Our target is a dihydroorotate dehydrogenase from Bacillota, or possibly one domain of it. The site combines a hydrophobic strand with neighbouring helices, one rich in lysine, and loops that include the chain's tail.

Here is the target: MNILIVGGDRLDNIKNKLNKCGINKVNHITGRKKGDKKIEIPKNTDVVLVLTDFIGHSMTEIIKKQSKKNHTLIMFSKRSWICIEENIKNIFID

And here is our starting binder, an antibody Fv: VH: EVQLVESGGGLVQPGRSLRLSCTASGFDFEYYSMDWVRQAPGKGLEWVAEIDNEFWDYHTEYAESVKGRFTISRDDSKSIVYLQMNSLRTEDTALYYCTRVFSEEGPYGPRIAMDVWGKGTTVTVSS VL: DIQMTQSPSSVSASVGDRVTITCRASQSVFKLLNWYQQKPGKAPKLLIYKASTLQSGVPSRFSGSGSGTDFTLTISSLQPEDFASYFCQQSRSNRFTFGGGTKVEME

Predicted structure:
């Protein structure tokens, strides 16, 4: 399973916890870009997790439109592990 | 009471048009995705179309069997969803249900399931 | 589109029987698989969503299991009001699709 996390500066703790749940293919877009306006969801992404505490409105709109175009699942969560774990378990993990 | 009431069904000839309406009450309509599902006499369920809420820019999807002929739309101020059916065919004959779809995390997450159904309105396409 | 294959198409059973209905998806839908019950002349009713979560008001004799492509609806002890048709439906895609249905009827 391939997850794209959008927002947040560093995910080291969250990545480690996802790995322990068996999710080893984790990509990250920080939501901080220097003049780069081309953001693309990787082709094999199963779910996009948007961290609502750490993302700008314009990036959110880009990701929303791409997720609908690509039929990619998209979820919105606070950065806390409890919220992220709950979203992932509800849909992906037994 | 949460309720969906369909109307606008009837008997029409092939090639004609018909517009279905679904009036919603008892919930905050603007936060939900809305779908049409149909059932031909003695047959199973066939999903027809969906329209998302304003957060998703009213994104729409259609079953391949109706794409290009049917158009789903909504009016949040009136709590109504519509299905415009053009170029009707005999195989479009069915009972048409309006459904409410709830999402994970209110209006923001993935569409999960159809938790409210209307009683349906019958469309018969016959020469 | 994600195609849903439901089996059996019908089952004859008696009150008290354990009934098992299966649903297979043409590609993974994760846990985004729902079950509906439809009695004759009535609209469908949501029973189970996200593979195993019971909708409010649904009796505990109904249960769902599975993930990925293979899913099961089980009625642990069939009651007279459970004679109905049952449909699975995936919500992994915005373009929902249903299984062909299973009619549970009195033996």
């Amino acid at each position: 399973m391939n997850i794209l996390i959008v927002g947040g500066d560093r995910l080291d703790n969250i990545k480690n916890k996802l790995n322990k749940c068996g999710i080893n293919k984790v990509n990250h877009i920080t939501g901080r870009k220097k003049g780069d306006k081309k953001i693309e969801i990787p082709k094999n992404t199963d779910v996009v997790l948007v961290l609502t505490d750490f993302i700008g409105h314009s990036m959110t709109e880009i990701i929303k439109k791409q997720s609908k175009k690509n039929h990619t699942l998209i979820m919105f969560s606070k950065r806390s592990w409890i919220c992220i774990e709950e979203n992932i378990k509800n849909i992906f993990i037994d | 009471e949460v309720q969906l009431v369909e109307s606008g069904g009837g008997l029409v000839q092939p090639g004609r048009s018909l517009r279905l309406s679904c009036t919603a009450s008892g919930f905050d309509f603007e936060y939900y995705s809305m779908d049409w599902v149909r059932q031909a006499p003695g047959k199973g369920l066939e999903w027809v179309a969906e329209i998302d809420n304003e957060f998703w820019d009213y994104h729409t999807e259609y079953a391949e069997s109706v794409k290009g002929r049917f158009t789903i739309s909504r009016d949040d101020s009136k709590s109504i969803v519509y299905l415009q059916m053009n170029s009707l065919r005999t195989e479009d004959t069915a009972l048409y249900y309006c459904t409410r779809v709830f999402s994970e995390e209110g209006p923001y997450g993935p569409r999960i399931a159809m938790d409210v159904w209307g009683k349906g309105t019958t469309v018969t396409v016959s020469s | 589109d994600i195609q849903m294959t439901q089996s059996p198409s019908s089952v004859s059973a008696s009150v008290g029987d354990r009934v098992t209905i299966t649903c297979r998806a043409s590609q993974s839908v994760f846990k985004l698989l729902n079950w509906y019950q439809q009695k004759p002349g009535k609209a469908p009713k949501l029973l189970i969503y996200k593979a195993s979560t019971l909708q409010s008001g649904v009796p505990s004799r109904f249960s769902g299991s599975g993930s990925g492509t293979d899913f099961t609806l089980t009625i642990s002890s069939l009651q007279p009001e459970d004679f109905a048709s049952y449909f699975c439906q995936q919500s992994r895609s915005n373009r929902f699709t249903f299984g062909g249905g299973t009619k549970v009827e009195m033996e």

Residues are numbered sequentially along each chain, and the antibody's are labelled heavy or light. Every structure and binding effect here is computed; none has been measured. In each trial, a script mutates the best design so far, which we call the parent.

Trial 1 changes heavy Phe55 to Thr and light Lys31 to Val, and predicted binding drops sharply. In the parent, heavy Phe55 in CDR-H2 rests against target Lys64 and Phe76, while light Lys31 in CDR-L1 hydrogen-bonds to the backbone of target Ile91 and Ile93. The variant cannot be placed reliably, and we cannot divide the blame between its mutations.

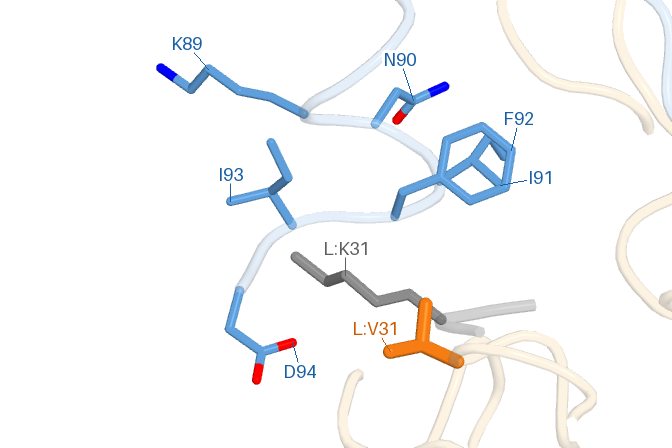
Light Lys31 to Val near target Ile91 and Ile93, with the old side chain gray, the new one orange and the target's residues blue. Dashes in these pictures mark polar contacts in a single prediction; a bond that most other predictions lack is treated as absent in the text.

Trial 2, heavy Trp56 to Asn, is flagged for a large predicted affinity loss. This CDR-H2 tryptophan lies against target Lys64, Lys68, Ile74 and Phe76. With asparagine, no convincing arrangement emerges, perhaps because a small polar group cannot cover that largely nonpolar surface.

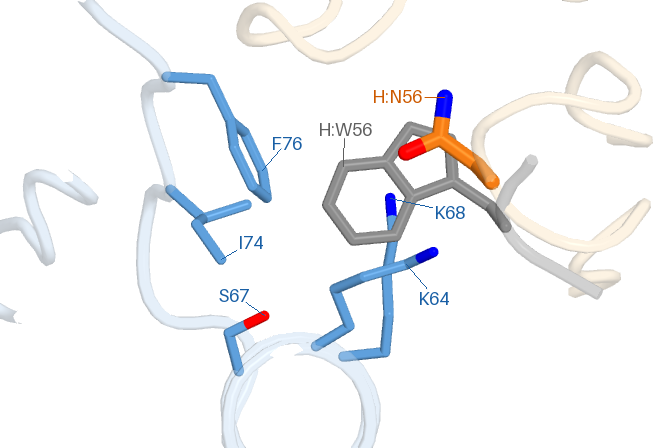
Heavy Trp56 to Asn, with target Lys64, Lys68, Ile74 and Phe76.

Trial 3, light Lys31 to Trp, gives a large loss in predicted affinity. The lysine holds the target's tail, whereas the variant has no dependable binding geometry. A bulky ring may disturb the backbone pairing with target Ile91.

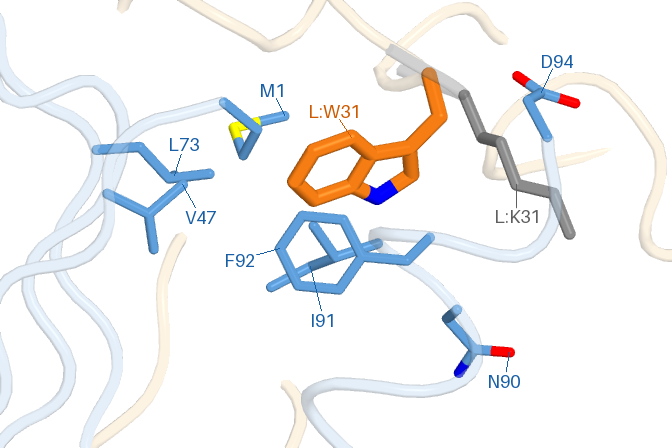
Light Lys31 to Trp, with target Ile91, Phe92 and Asp94.

For trial 4, heavy Trp56 to Phe with light Arg95 to Ser, we'd expect stronger binding than the parent's. The smaller ring gives up target Phe76 but still meets Lys64, Lys68 and Ile74, suggesting that phenylalanine offers enough nonpolar surface. Light position 95, in CDR-L3, only grazes target His71 either way. Elsewhere, heavy Glu61 and light Ser93 gain hydrogen bonds to that histidine, and heavy Tyr108 leaves target Phe76. Neither mutation can be credited alone, and both carry forward.

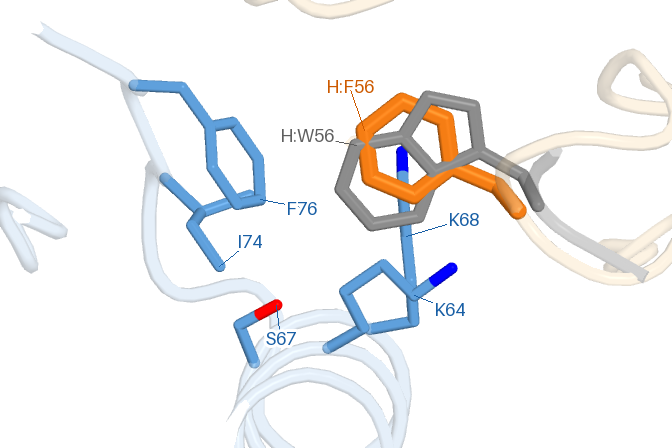
Heavy Trp56 to Phe, with target Lys64, Lys68, Ile74 and Phe76.

With heavy Asp57 to Trp in trial 5, the antibody is predicted to bind worse. This CDR-H2 mutation removes a negative charge near target Glu61 and adds contact with target Lys64 and Lys65. Heavy Tyr108 also returns to target Phe76, but heavy Glu105 loses its hydrogen bond to target Asn87, which may outweigh those gains.

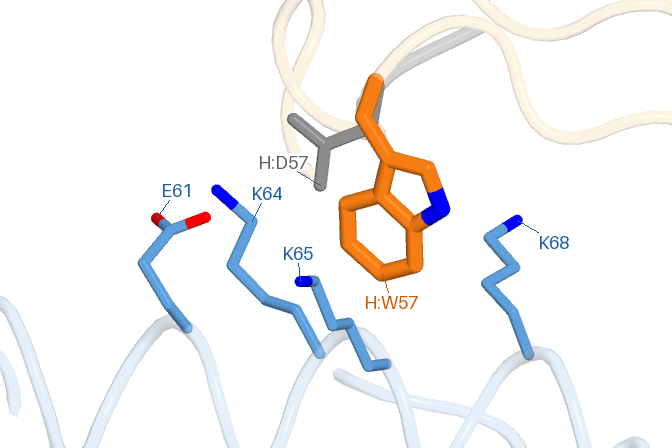
Heavy Asp57 to Trp, with target Glu61, Lys64 and Lys65.

In trial 6, given heavy His59 to Asp, predicted binding drops. Both residues touch target Lys68, and an acid might seem a natural partner. Yet that lysine loses its salt bridge to heavy Asp52 and its contact with heavy Phe56, so the extra acid may upset an existing arrangement in CDR-H2.

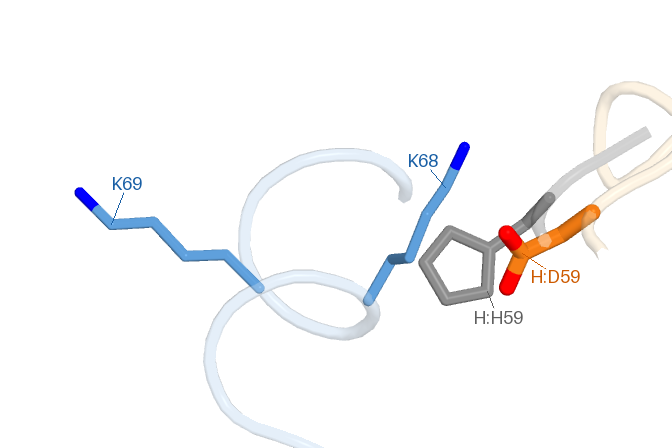
Heavy His59 to Asp, with target Lys68 and Lys69.

Trial 7, heavy Glu105 to Arg in CDR-H3, registers as a predicted affinity gain. Like the glutamate, the arginine hydrogen-bonds to target Asn87, but it also lies against that residue. Its longer reach may give a closer fit to this helix. This becomes the parent.

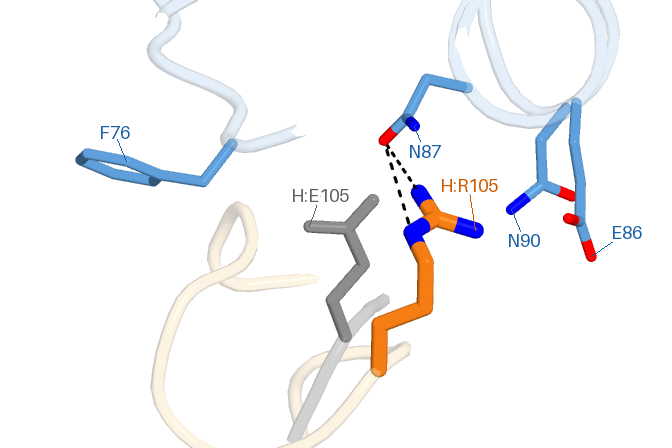
Heavy Glu105 to Arg, with target Glu86, Asn87 and Asn90.

Trial 8, heavy Glu104 to Leu, leaves predicted affinity about level. The glutamate has no consistent partner here, while leucine reaches target Asn90, and heavy Pro110 picks up target Leu73. However, heavy Arg105 stops resting against target Asn87, so the changes may cancel. We keep the parent.

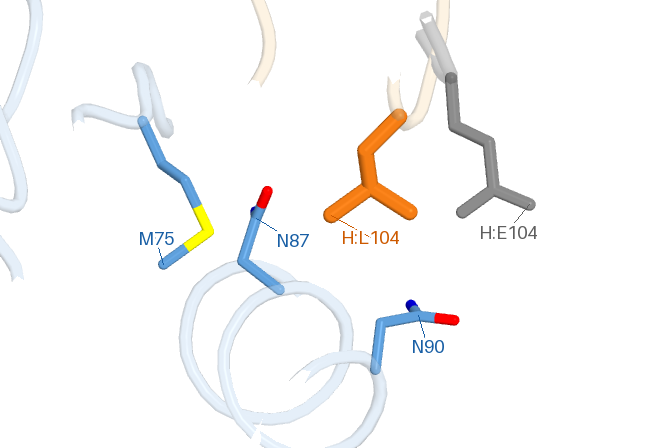
Heavy Glu104 to Leu, with target Met75, Asn87 and Asn90.

For trial 9, heavy Pro110 to Ile, we'd expect tighter binding than the parent's. This CDR-H3 proline meets only target Met75, whereas isoleucine spans Leu73, Met75 and Phe92. A branched aliphatic side chain seems to fill this hydrophobic patch better. Heavy Glu104 also gains contact with target Ile91, and light Arg92 with target Leu73. We carry the mutation forward.

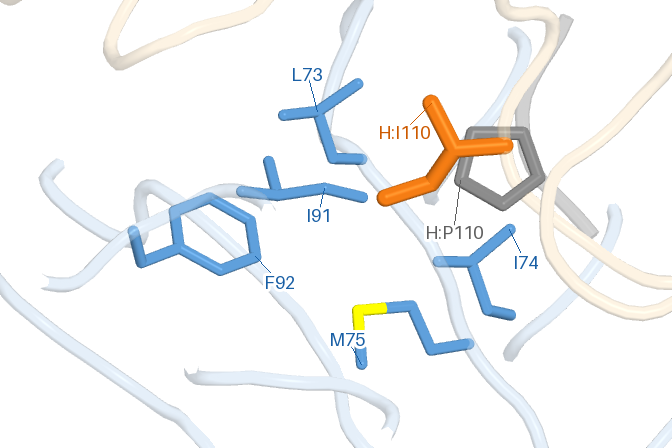
Heavy Pro110 to Ile, with target Leu73, Met75 and Phe92.

With light Asn94 to Gln in trial 10, modelled binding is much the same. The CDR-L3 asparagine only brushes target Lys68 and His71; glutamine settles against both and hydrogen-bonds to the lysine. Light Ser93 loses its bond to target His71, perhaps an even trade, and the parent stays.

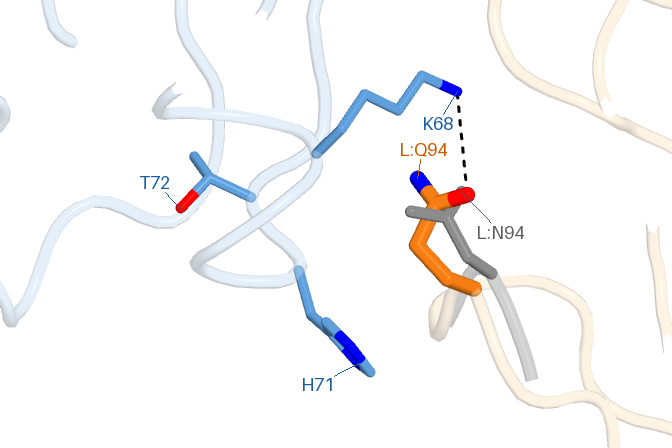
Light Asn94 to Gln, with target Lys68 and His71.

In trial 11, given heavy Asp52 to Glu, predicted binding stays about level. Either acid forms the salt bridge with target Lys68, so the extra length appears tolerable, although light Ser93 again lets go of target His71. We retain the aspartate.

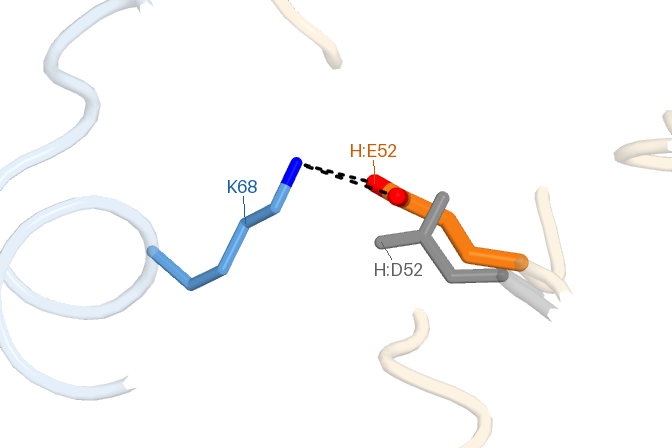
Heavy Asp52 to Glu, with target Lys68.

Trial 12, light Asn94 to Tyr, is flagged as a predicted affinity loss. Where asparagine makes glancing contact, tyrosine covers target Lys68, His71, Thr72 and Leu73 and bonds to the threonine's backbone. But light Leu32 loses target Leu73, and light Ser93 loses its bond to target His71. The ring seems to gain ground at its neighbours' expense.

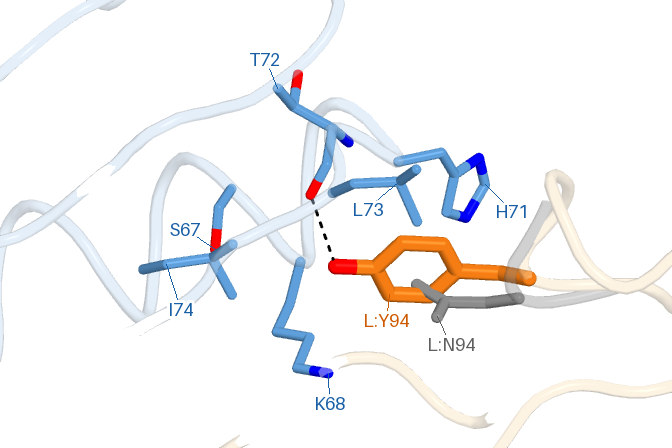
Light Asn94 to Tyr, with target Lys68, His71, Thr72 and Leu73.

Trial 13, light Lys31 to Arg with light Arg92 to Met, brings a large loss in predicted affinity. Light Arg31 keeps the backbone pairing with target Ile91 but loses the bond to Ile93. In CDR-L3, methionine still touches target Leu73 but forfeits the salt bridge to target Asp46 and the bond to the His71 backbone. Those polar links probably matter, though we cannot separate the two mutations.

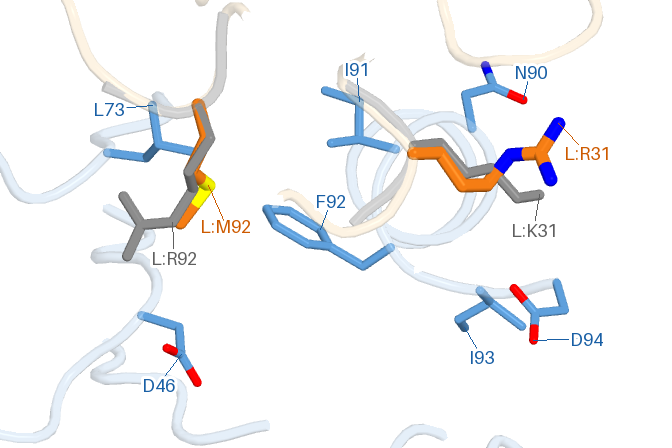
Light Lys31 to Arg and light Arg92 to Met, with target Asp46, Leu73, Ile91 and Ile93.

For trial 14, heavy Ile110 to Tyr, we'd expect far weaker binding than the parent's. Tyrosine keeps target Leu73 and Met75 but exchanges Phe92 for Ile91, while heavy Glu104, heavy Arg105 and light Arg92 all lose packing contacts. The ring may be too large for this patch, pushing the surrounding residues away.

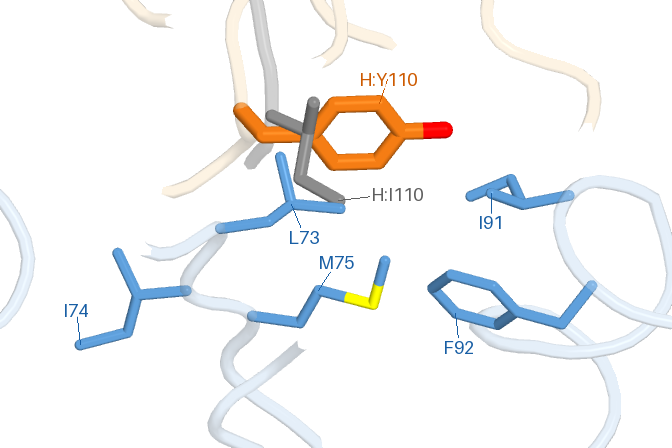
Heavy Ile110 to Tyr, with target Leu73, Met75, Ile91 and Phe92.

With heavy Tyr108 to Ser in trial 15, the antibody is predicted to bind better. Both versions of this CDR-H3 residue merely skim target Ile74 and Phe76. Elsewhere, light Asn94 gains a hydrogen bond to the backbone of target Lys68, and heavy Phe56 leaves target Lys64. These contacts do not clearly explain the gain. The variant becomes the parent.

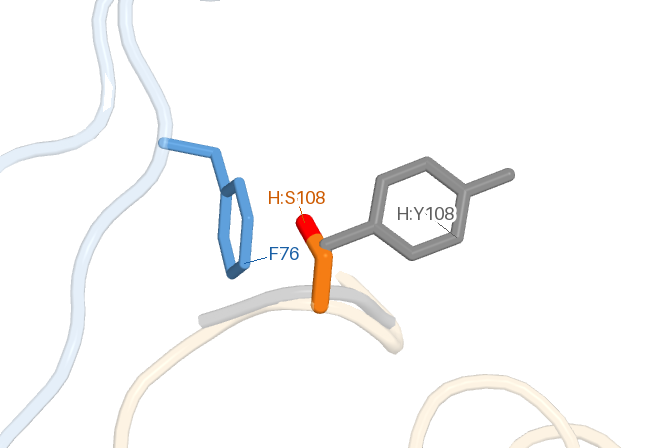
Heavy Tyr108 to Ser, with target Phe76.

In trial 16, given heavy Asp52 to Thr, predicted binding falls. The salt bridge to target Lys68 disappears, threonine finds no lasting partner, and heavy Glu61 loses its bond to target His71. Since glutamate is tolerated here, the negative charge seems to be what counts.

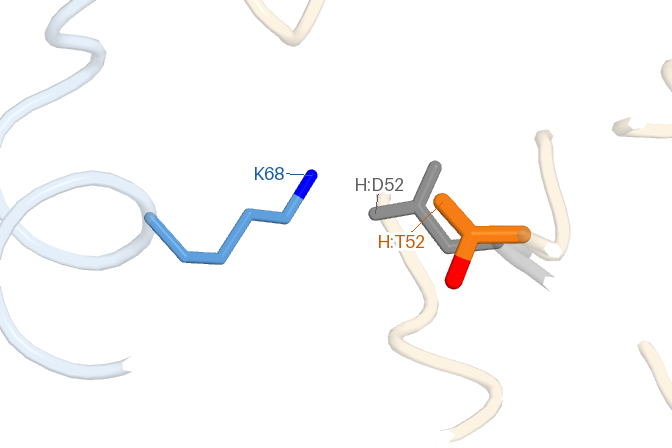
Heavy Asp52 to Thr, with target Lys68.

Trial 17, heavy Asp57 to Glu with light Leu32 to Phe, is flagged for a large predicted affinity loss. The aspartate hardly reaches target Lys65, and the longer acid approaches the like-charged target Glu61. In CDR-L1, phenylalanine keeps leucine's contacts with target Leu73 and Ile91, but the target's tail loses hydrogen bonds to light Lys31 and Ser67, and contact with heavy Ile110. Repulsion, crowding or both could be responsible.

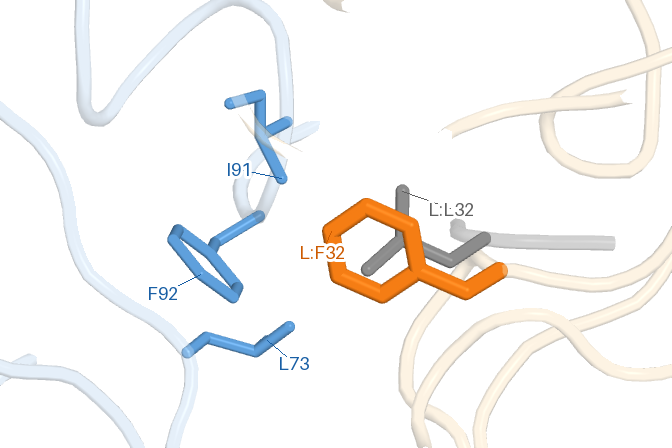
Light Leu32 to Phe, with target Leu73, Ile91 and Phe92.

The best design, then, comes from trial 15, and is predicted to bind far better than the start, with a confidently modelled interface. It carries heavy Trp56 to Phe, Glu105 to Arg, Tyr108 to Ser and Pro110 to Ile, plus light Arg95 to Ser.

Here is its sequence: VH: EVQLVESGGGLVQPGRSLRLSCTASGFDFEYYSMDWVRQAPGKGLEWVAEIDNEFFDYHTEYAESVKGRFTISRDDSKSIVYLQMNSLRTEDTALYYCTRVFSERGPSGIRIAMDVWGKGTTVTVSS VL: DIQMTQSPSSVSASVGDRVTITCRASQSVFKLLNWYQQKPGKAPKLLIYKASTLQSGVPSRFSGSGSGTDFTLTISSLQPEDFASYFCQQSRSNSFTFGGGTKVEME

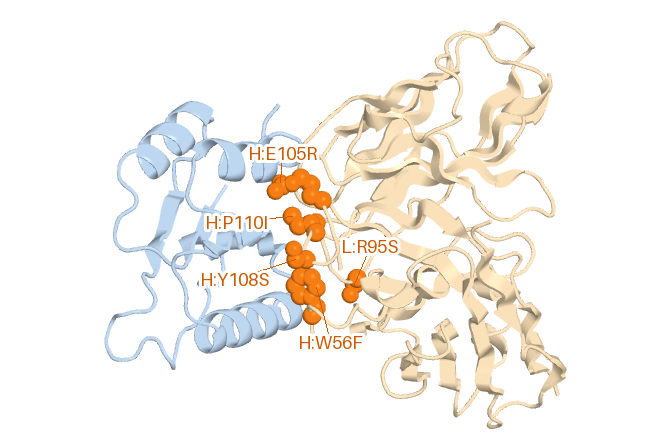
The whole final complex, with the target pale blue, the antibody pale orange and the side chains that differ from the start as orange spheres.

So what does this target want? Over its Leu73, Met75 and Phe92, the predictions favor a branched hydrophobic residue, isoleucine, at heavy 110. Around target Lys68, they favor an acid at heavy 52, aromatic rings at heavy 55 and 56, and histidine retained at heavy 59. They also favor arginine at heavy 105, against target Glu86 and Asn87, and a small serine at heavy 108. In the light chain, they favor keeping Lys31 and Leu32 by the target's tail and Arg92 opposite target Asp46, with modest polar residues at light 93 and 94 near target His71. The evidence for heavy 55, light 32 and light 92 comes only from paired mutations.

The predictions argue against removing the acid at heavy 52, adding one at heavy 59, or placing bulky rings at light 31, light 94, heavy 57 or heavy 110. Extra contact at one position can cost the surrounding interface more than it adds.